# Reading a minibinder interface on a SleB domain protein, one mutation at a time

The starting design is a 73-residue helical minibinder against a cell wall hydrolase SleB domain-containing protein from Acetobacteraceae. All the structures and effects described here are computed, not measured.

Target: MIPASWMSDPVQVGARTAWGEARGEGSNGMAAVLCVGRNRAIRPAWWGHDLCSVFLHPWQFSCWNAADVNLPKLLTVTDMDAQFREATALAQALVGGHLTDMTKGADHYYDTRSPRPAWASSQFYCCTIGHHAFYRVGPFGEG

Starting binder: MTPEEIARFREVLRRVLLKYNPHYAGIADAMTDEELEILYESIREVRPDASIEDVAEFLARFGDLPAPDRLNR

A model of the two together, with the target as the first chain:
């Protein structure tokens, strides 16, 4: 159950999204996920209009899906976890305007160990960080 | 959306996913009615002329949907 107070707490939601999606990809991997969320939030569209609504938009950040193995973990993790402390610091930097976008404007990513999605065309490719490949697709495929 | 419209959107989305992202076709069945409604309405808000088929095609092509193996974990 997502606490209601988190719905307006972009540091809380951002940290848990970065941790849930990318704690195994290092600080740069978690930072890149945060930047994707911000890149969506500054181009409001079907995917949300602020950090919280972007990160919590159904099925867009899969760590929030009911069946995802990361969901029970991200709902309960605390500052006793070193990776979560780092995710929190990165989320604070993102919200504070101090996190540099290393993704070249990416608004999509996928785990390269999974089948390539239809939107992951080479024309949109930005970079790969860890096991995640990042793309600037645009809200309607316009880049 | 009515329950009948949600069921239609789920069926159309399943069909479209098989066409564009066959590895992800099971996602349509894994989504709740509430999730489908939110996704449908969020796309319709920016594309008000879109048919159910248009919305399903858009989501299948541009949605950030999980790999099938994450659905089974």
């Amino acid at each position: 159950m997502i606490p209601a107070s988190w719905m307006s707490d972009p540091v809380q939601v951002g940290a848990r999204t970065a941790w849930g999606e990318a704690r195994g990809e290092g600080s740069n991997g978690m930072a890149a996920v945060l930047c994707v969320g911000r890149n969506r939030a500054i181009r409001p569209a079907w995917w949300g209009h602020d950090l919280c609504s972007v990160f919590l938009h159904p099925w867009q950040f899969s760590c929030w899906n009911a069946a995802d193995v990361n969901l029970p973990k991200l709902l309960t993790v605390t500052d006793m976890d070193a990776q979560f402390r780092e995710a929190t610091a990165l989320a604070q930097a993102l919200v504070g305007g101090h996190l540099t976008d290393m993704t070249k404007g990416a608004d999509h990513y996928y785990d390269t160990r999974s089948p390539r999605p239809a939107w992951a065309s080479s024309q949109f490719y930005c970079c790969t960080i860890g096991h995640h490949a990042f793309y600037r697709v645009g809200p309607f495929g316009e880049g | 959306m009515t329950p009948e419209e949600i069921a239609r959107f789920r069926e159309v989305l399943r069909r479209v996913l098989l066409k564009y992202n066959p590895h992800y076709a099971g996602i349509a069945d894994a989504m709740t009615d509430e999730e489908l409604e939110i996704l449908y309405e969020s796309i319709r808000e920016v594309r008000p002329d879109a048919s159910i088929e248009d919305v399903a095609e858009f989501l299948a092509r541009f949605g950030d949907l999980p790999a099938p193996d994450r659905l089974n974990r």

The binder lies across several target loops. Its I27, A30, M31 and E35 surround target W59, while I38 and L39 rest on target P58. Binder S42, I43, V46, R47, F58 and F62 cover the patch around target W46 and F140. On one flank, binder N21, H23 and Y24 meet target P115 and A118, and the binder's C-terminal loop runs past target Q60, S62 and H108.

Each variant is compared with the reference, meaning the best design so far.

## 1. R47Y

R47Y is predicted to bind worse. This binder loop position packs against target F140 as either arginine or tyrosine, so the contacts don't explain the drop. Simply offering F140 an aromatic partner is evidently not enough, and R47 stays.

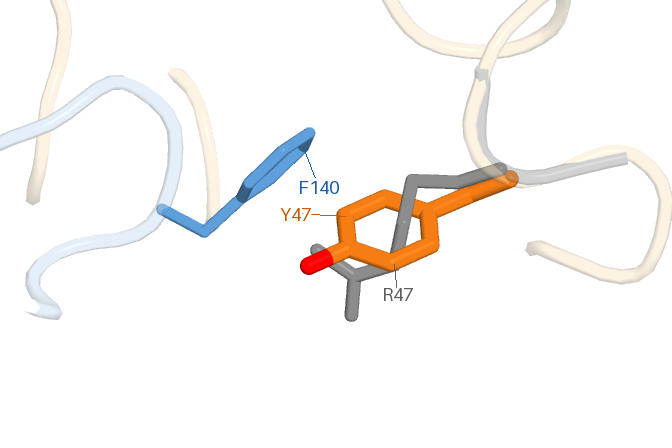
R47Y beside target F140, with the old side chain in gray, the new one in orange and the target in blue. The close-ups each come from a single predicted structure, whose polar contacts are dashed; a bond that most other predictions lack is treated as absent in the text.

## 2. M31Y

With M31Y, predicted binding is reduced. The methionine, in the loop between binder helices 2 and 3, lies against target W59, and so does the tyrosine. A flexible chain may fit around the tryptophan more easily than a rigid ring can. The mutation is dropped.

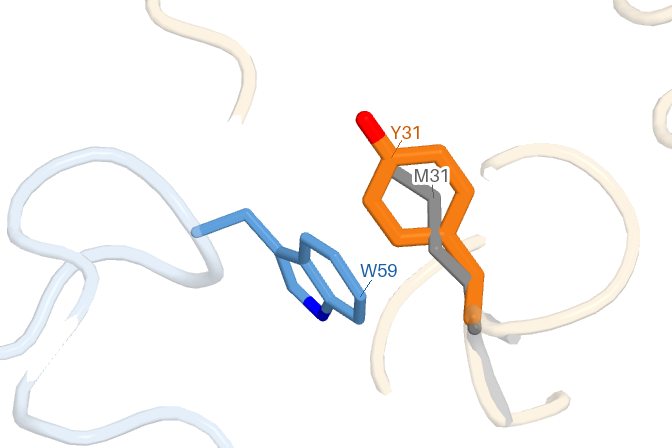
M31Y and target W59.

## 3. M31W

M31W is predicted to be strongly deleterious. The new tryptophan still touches target W59, but binder I27 loses its contact there, while binder Y24 gains packing on target P115. Both aromatics fare worse than methionine, the larger one more so, which suggests crowding around W59. The starting design remains the reference.

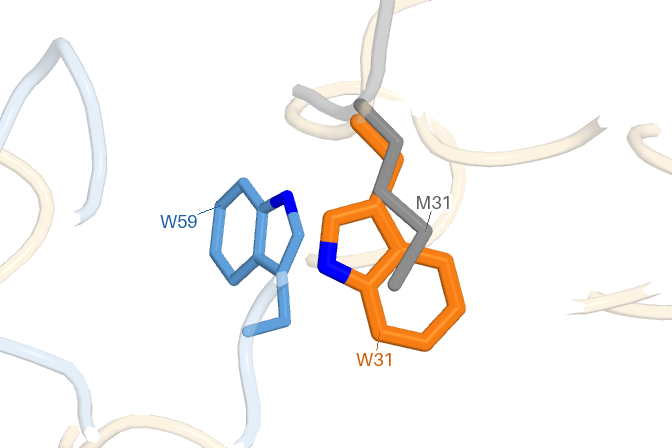
M31W next to target W59.

## 4. P66R

Predicted binding is improved by P66R. The proline, in the binder's C-terminal loop, only packs on target W59 and S62. Arginine forms a salt bridge with target E21, hydrogen bonds to Y109 and to the backbones of Q60 and Y109, and packs on Q60, S62 and Y109. Its own backbone, which now has the NH that proline lacks, bonds with target W59 and N65.

The loop also adjusts: binder D64 trades packing on target Q60 for W119, P68 reaches target W59, and G63 loses its bond to target W119. A long, positive hydrogen-bond donor seems to suit this polar site, despite the like charge of target R40 nearby. This variant becomes the reference.

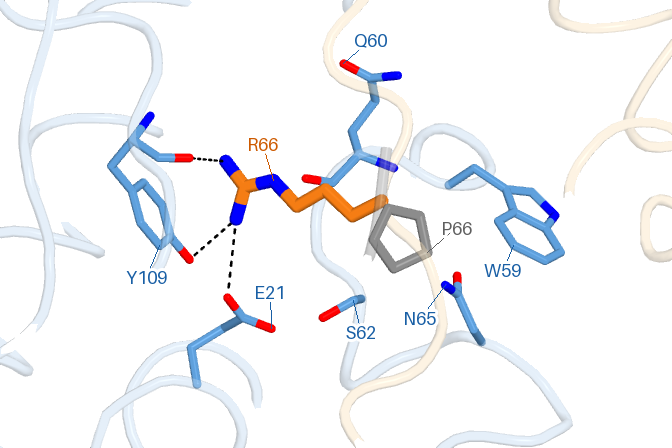
P66R among target E21, W59, Q60, S62, N65 and Y109.

## 5. R70K

R70K leaves predicted binding unchanged. In the current reference, this binder tail residue only grazes target V69, and lysine does the same. Swapping one positive side chain for another probably matters little with so little contact. R70 is kept.

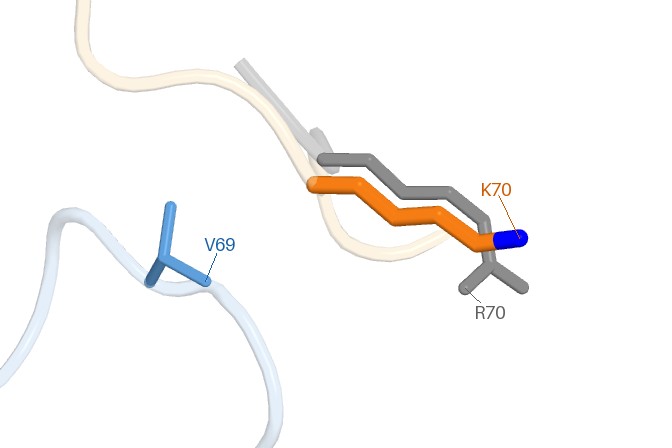
R70K near target V69.

## 6. V46I

V46I is predicted to be neutral. On binder helix 3, valine packs against target F140, and the slightly larger isoleucine also reaches target A45 and W46. There appears to be room for the extra carbon but no reward for it, so the reference stands.

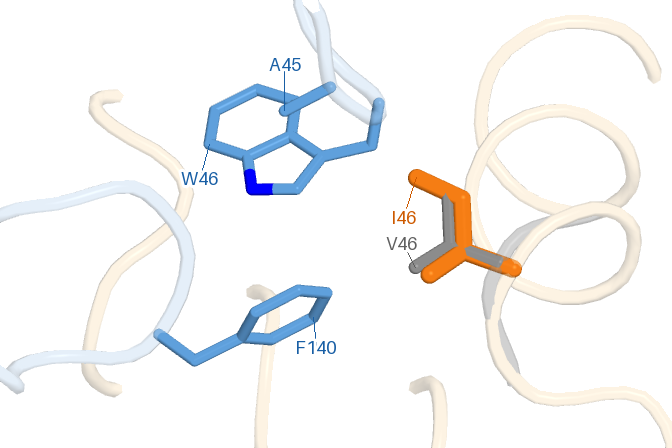
V46I with target A45, W46 and F140.

## 7. L39Y

L39Y is expected neither to help nor to hurt. Leucine on binder helix 3 packs on target P58. Tyrosine keeps that contact, adds target W46 and H57, and hydrogen bonds to Q60 and the P58 backbone. Meanwhile binder I38 comes off P58, which may offset the gains. A richer set of contacts at one residue need not make a better design, and L39 stays.

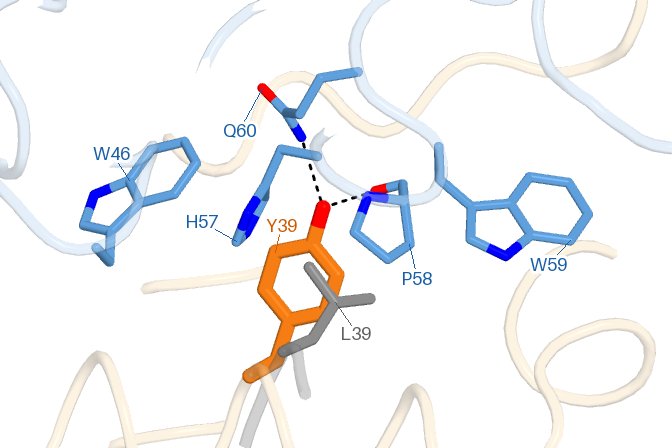
L39Y and target W46, H57, P58, W59 and Q60.

## 8. D64G

D64G is predicted to bind better. The aspartate, in the binder loop after helix 4, makes a salt bridge with target R40 and packs on H108 and W119. Glycine gives these up and barely brushes the surface.

The gains appear elsewhere. The backbone of binder L65 bonds to target W119, binder R66 packs on target Y110, and binder Y24 packs on target P115. R66 does lose its backbone bond to target W59 and its packing on S62. Glycine plausibly lets the loop settle more comfortably, or spares the cost of burying a carboxylate. The reference now carries D64G/P66R.

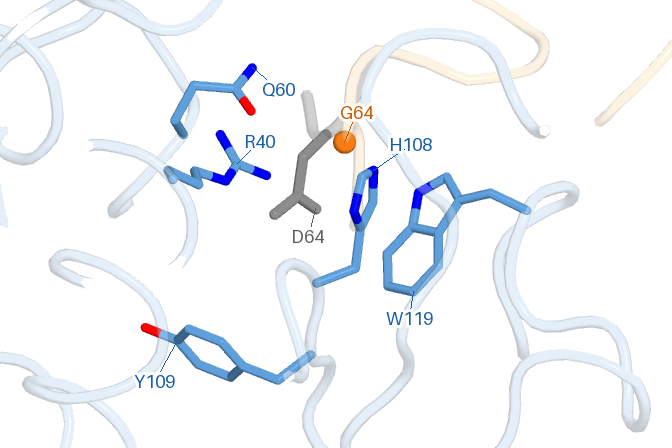
D64G with target R40, Q60, H108, Y109 and W119.

## 9. N72A

For N72A, predicted binding is unchanged. Near the binder's C-terminus, asparagine packs on target E21 and A22 and hydrogen bonds to the E21 backbone. Alanine makes only glancing contacts, while binder R73 moves onto target E21. The tail seems able to rearrange at little cost. The mutation is not kept.

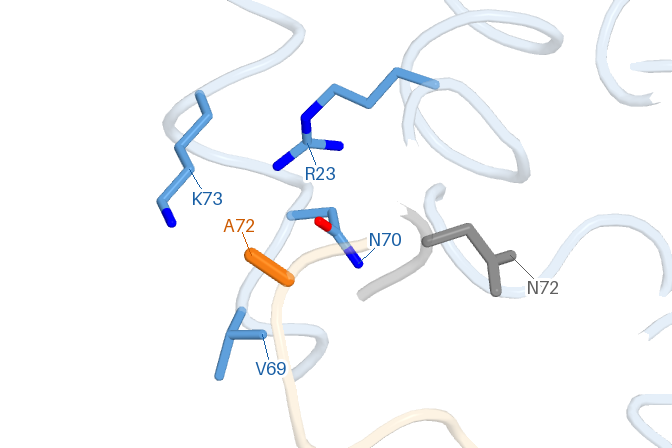
N72A with target R23, V69, N70 and K73, the old binder laid onto the new pose.

## 10. E35Y

E35Y is expected to hurt badly. The glutamate on binder helix 3 packs on target P58 and W59 and hydrogen bonds to W59. Tyrosine keeps the packing but loses the bond, and new contacts from binder F58 to target P139 and binder R70 to target R113 do not compensate. The lost bond is a likely cause, although a bulky ring beside W59 could also contribute. E35 is retained.

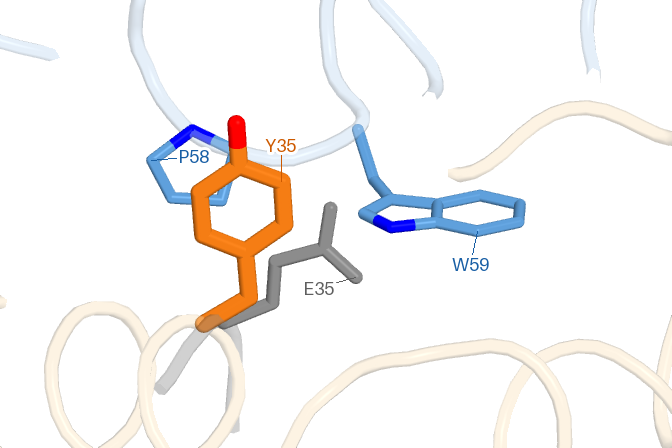
E35Y against target P58 and W59.

## 11. D69Q

D69Q is predicted to bind about as well as the reference. This binder tail aspartate hydrogen bonds to target H132 but sits close to the negative E21 and D111. Glutamine removes that charge clash and bonds to the target's E21 backbone instead of H132. The changes may cancel, or may each count for little. D69 stays.

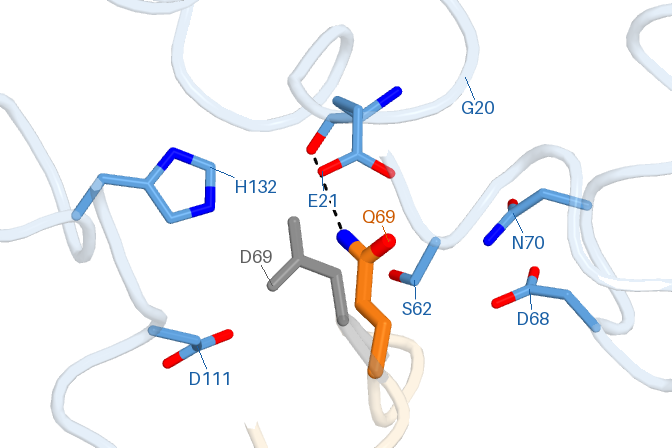
D69Q among target G20, E21, S62, D68, N70, D111 and H132.

## 12. N72Y

N72Y makes no real difference to predicted binding. Tyrosine leaves the asparagine's contacts with target E21 and A22 and packs on target R113. With both a small and a large replacement tolerated, binder position 72 appears to contribute little. The reference is unchanged.

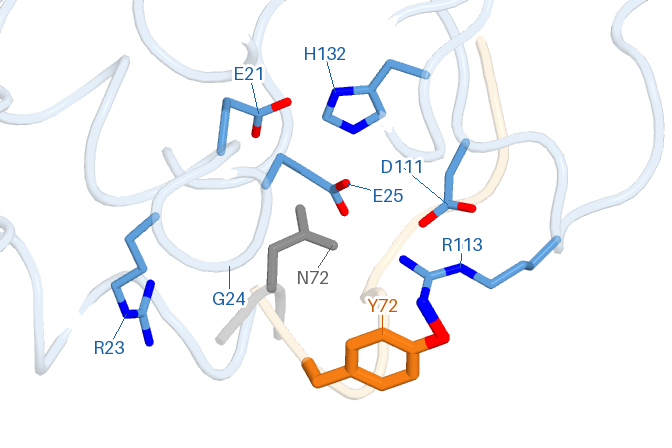
N72Y with target E21, R23, G24, E25, D111, R113 and H132.

## 13. R73Y

The predicted effect of R73Y is neutral. The binder's last residue only skims target R23 as arginine, and target E21, R23 and E25 as tyrosine. Neither side chain takes hold, as is common at a chain end, and arginine is kept.

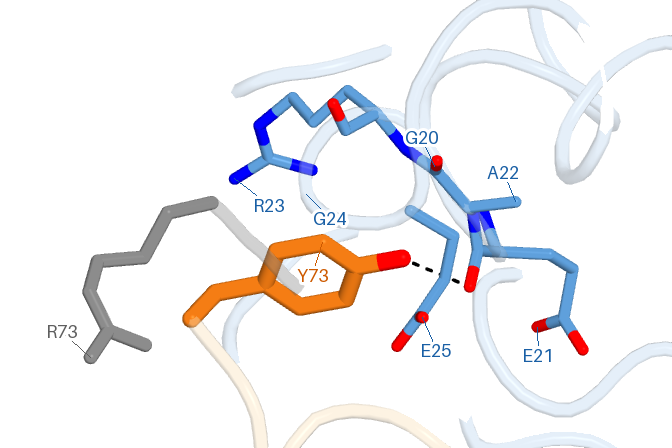
R73Y beside target G20, E21, A22, R23, G24 and E25.

## 14. V46K

Predicted binding holds steady with V46K. Like isoleucine, lysine extends this helix 3 position's packing from target F140 to A45 and W46. Its methylenes can presumably lie on the hydrophobic surface while the charge stays in water, as at the rim of an interface. V46 remains.

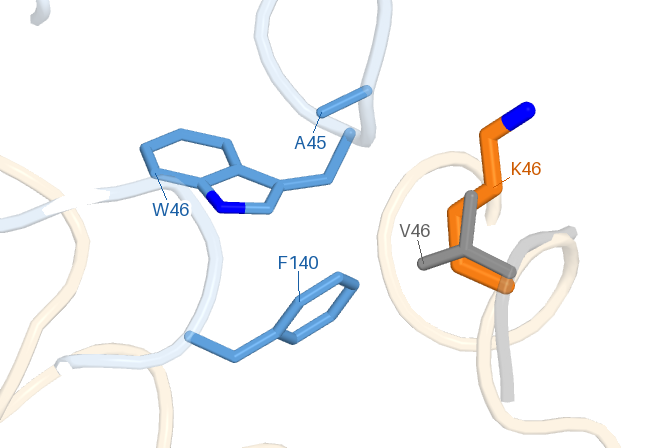
V46K with target A45, W46 and F140.

## 15. F58G

F58G is predicted to be beneficial. The phenylalanine on binder helix 4 packs on target W46 and F140, whereas glycine has no steady contact with the target. Binder I43 and F62, however, both gain packing on F140. Removing the ring may let F140 sit more snugly against these neighbors. Glycine usually destabilizes helices, so the benefit more likely comes from the freed space, though no other small residue is tried here. This variant is the new reference.

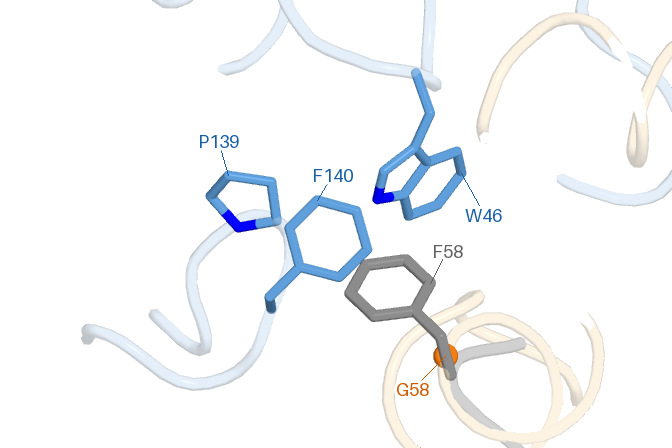
F58G and target W46, P139 and F140.

## 16. P68A

P68A is predicted to be neutral. The proline in the binder's tail lightly touches target S62 and D68, and alanine is just as marginal against target W59. Neither the ring nor its stiffness seems important here, and the mutation is not carried forward.

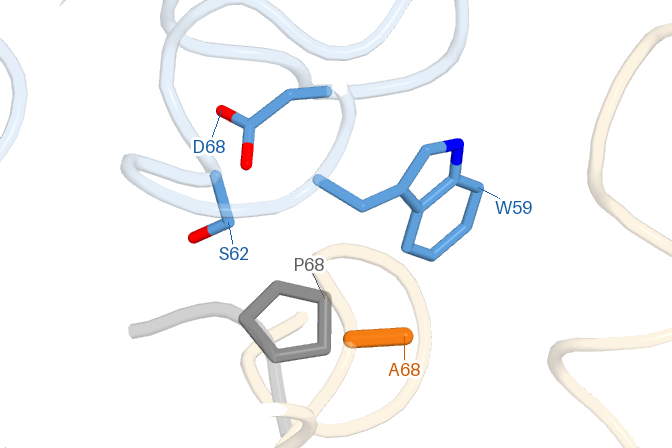
P68A near target W59, S62 and D68.

## The resulting design

The best design overall is F58G/D64G/P66R. It is predicted to bind far better than the starting design, with a confidently modelled interface.

Final binder: MTPEEIARFREVLRRVLLKYNPHYAGIADAMTDEELEILYESIREVRPDASIEDVAEGLARFGGLRAPDRLNR

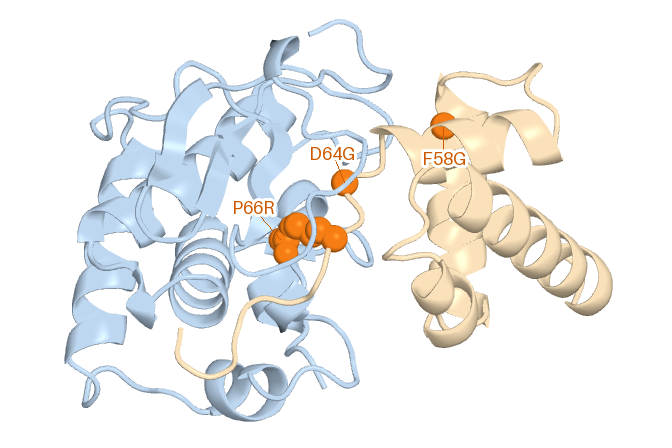
The final complex, with the target in pale blue, the binder in pale orange and the side chains that differ from the start as orange spheres.

## What this target wants from a binder

Around target P58 and W59, the predictions favor aliphatic packing plus a hydrogen-bond acceptor. Binder I27, A30, M31, I38 and L39 supply the packing, and E35 supplies the bond to W59. Avoid aromatics at binder positions 31 and 35, which cause the largest predicted losses.

At target W46 and F140, the predictions favor leaving some room. With glycine at binder 58, binder I43, V46, R47 and F62 cover F140, while S42 and I43 hold target W46. Arginine is preferred to tyrosine at binder 47, whereas binder 46 accepts valine, isoleucine or lysine.

The polar site at target E21, Q60 and Y109 favors arginine at binder 66, which pairs with the acid and donates hydrogen bonds. Just before it, glycine at binder 64 is preferred to aspartate, even at the price of a salt bridge. Binder N21, H23 and Y24 hold the target's P115 to A118 loop, but they are never mutated, so their preferences are unknown.

Finally, the mutations tried at binder positions 68, 69, 70, 72 and 73 leave predicted binding about the same. The predictions favor working on the fit at the main sites over adding contacts along this tail.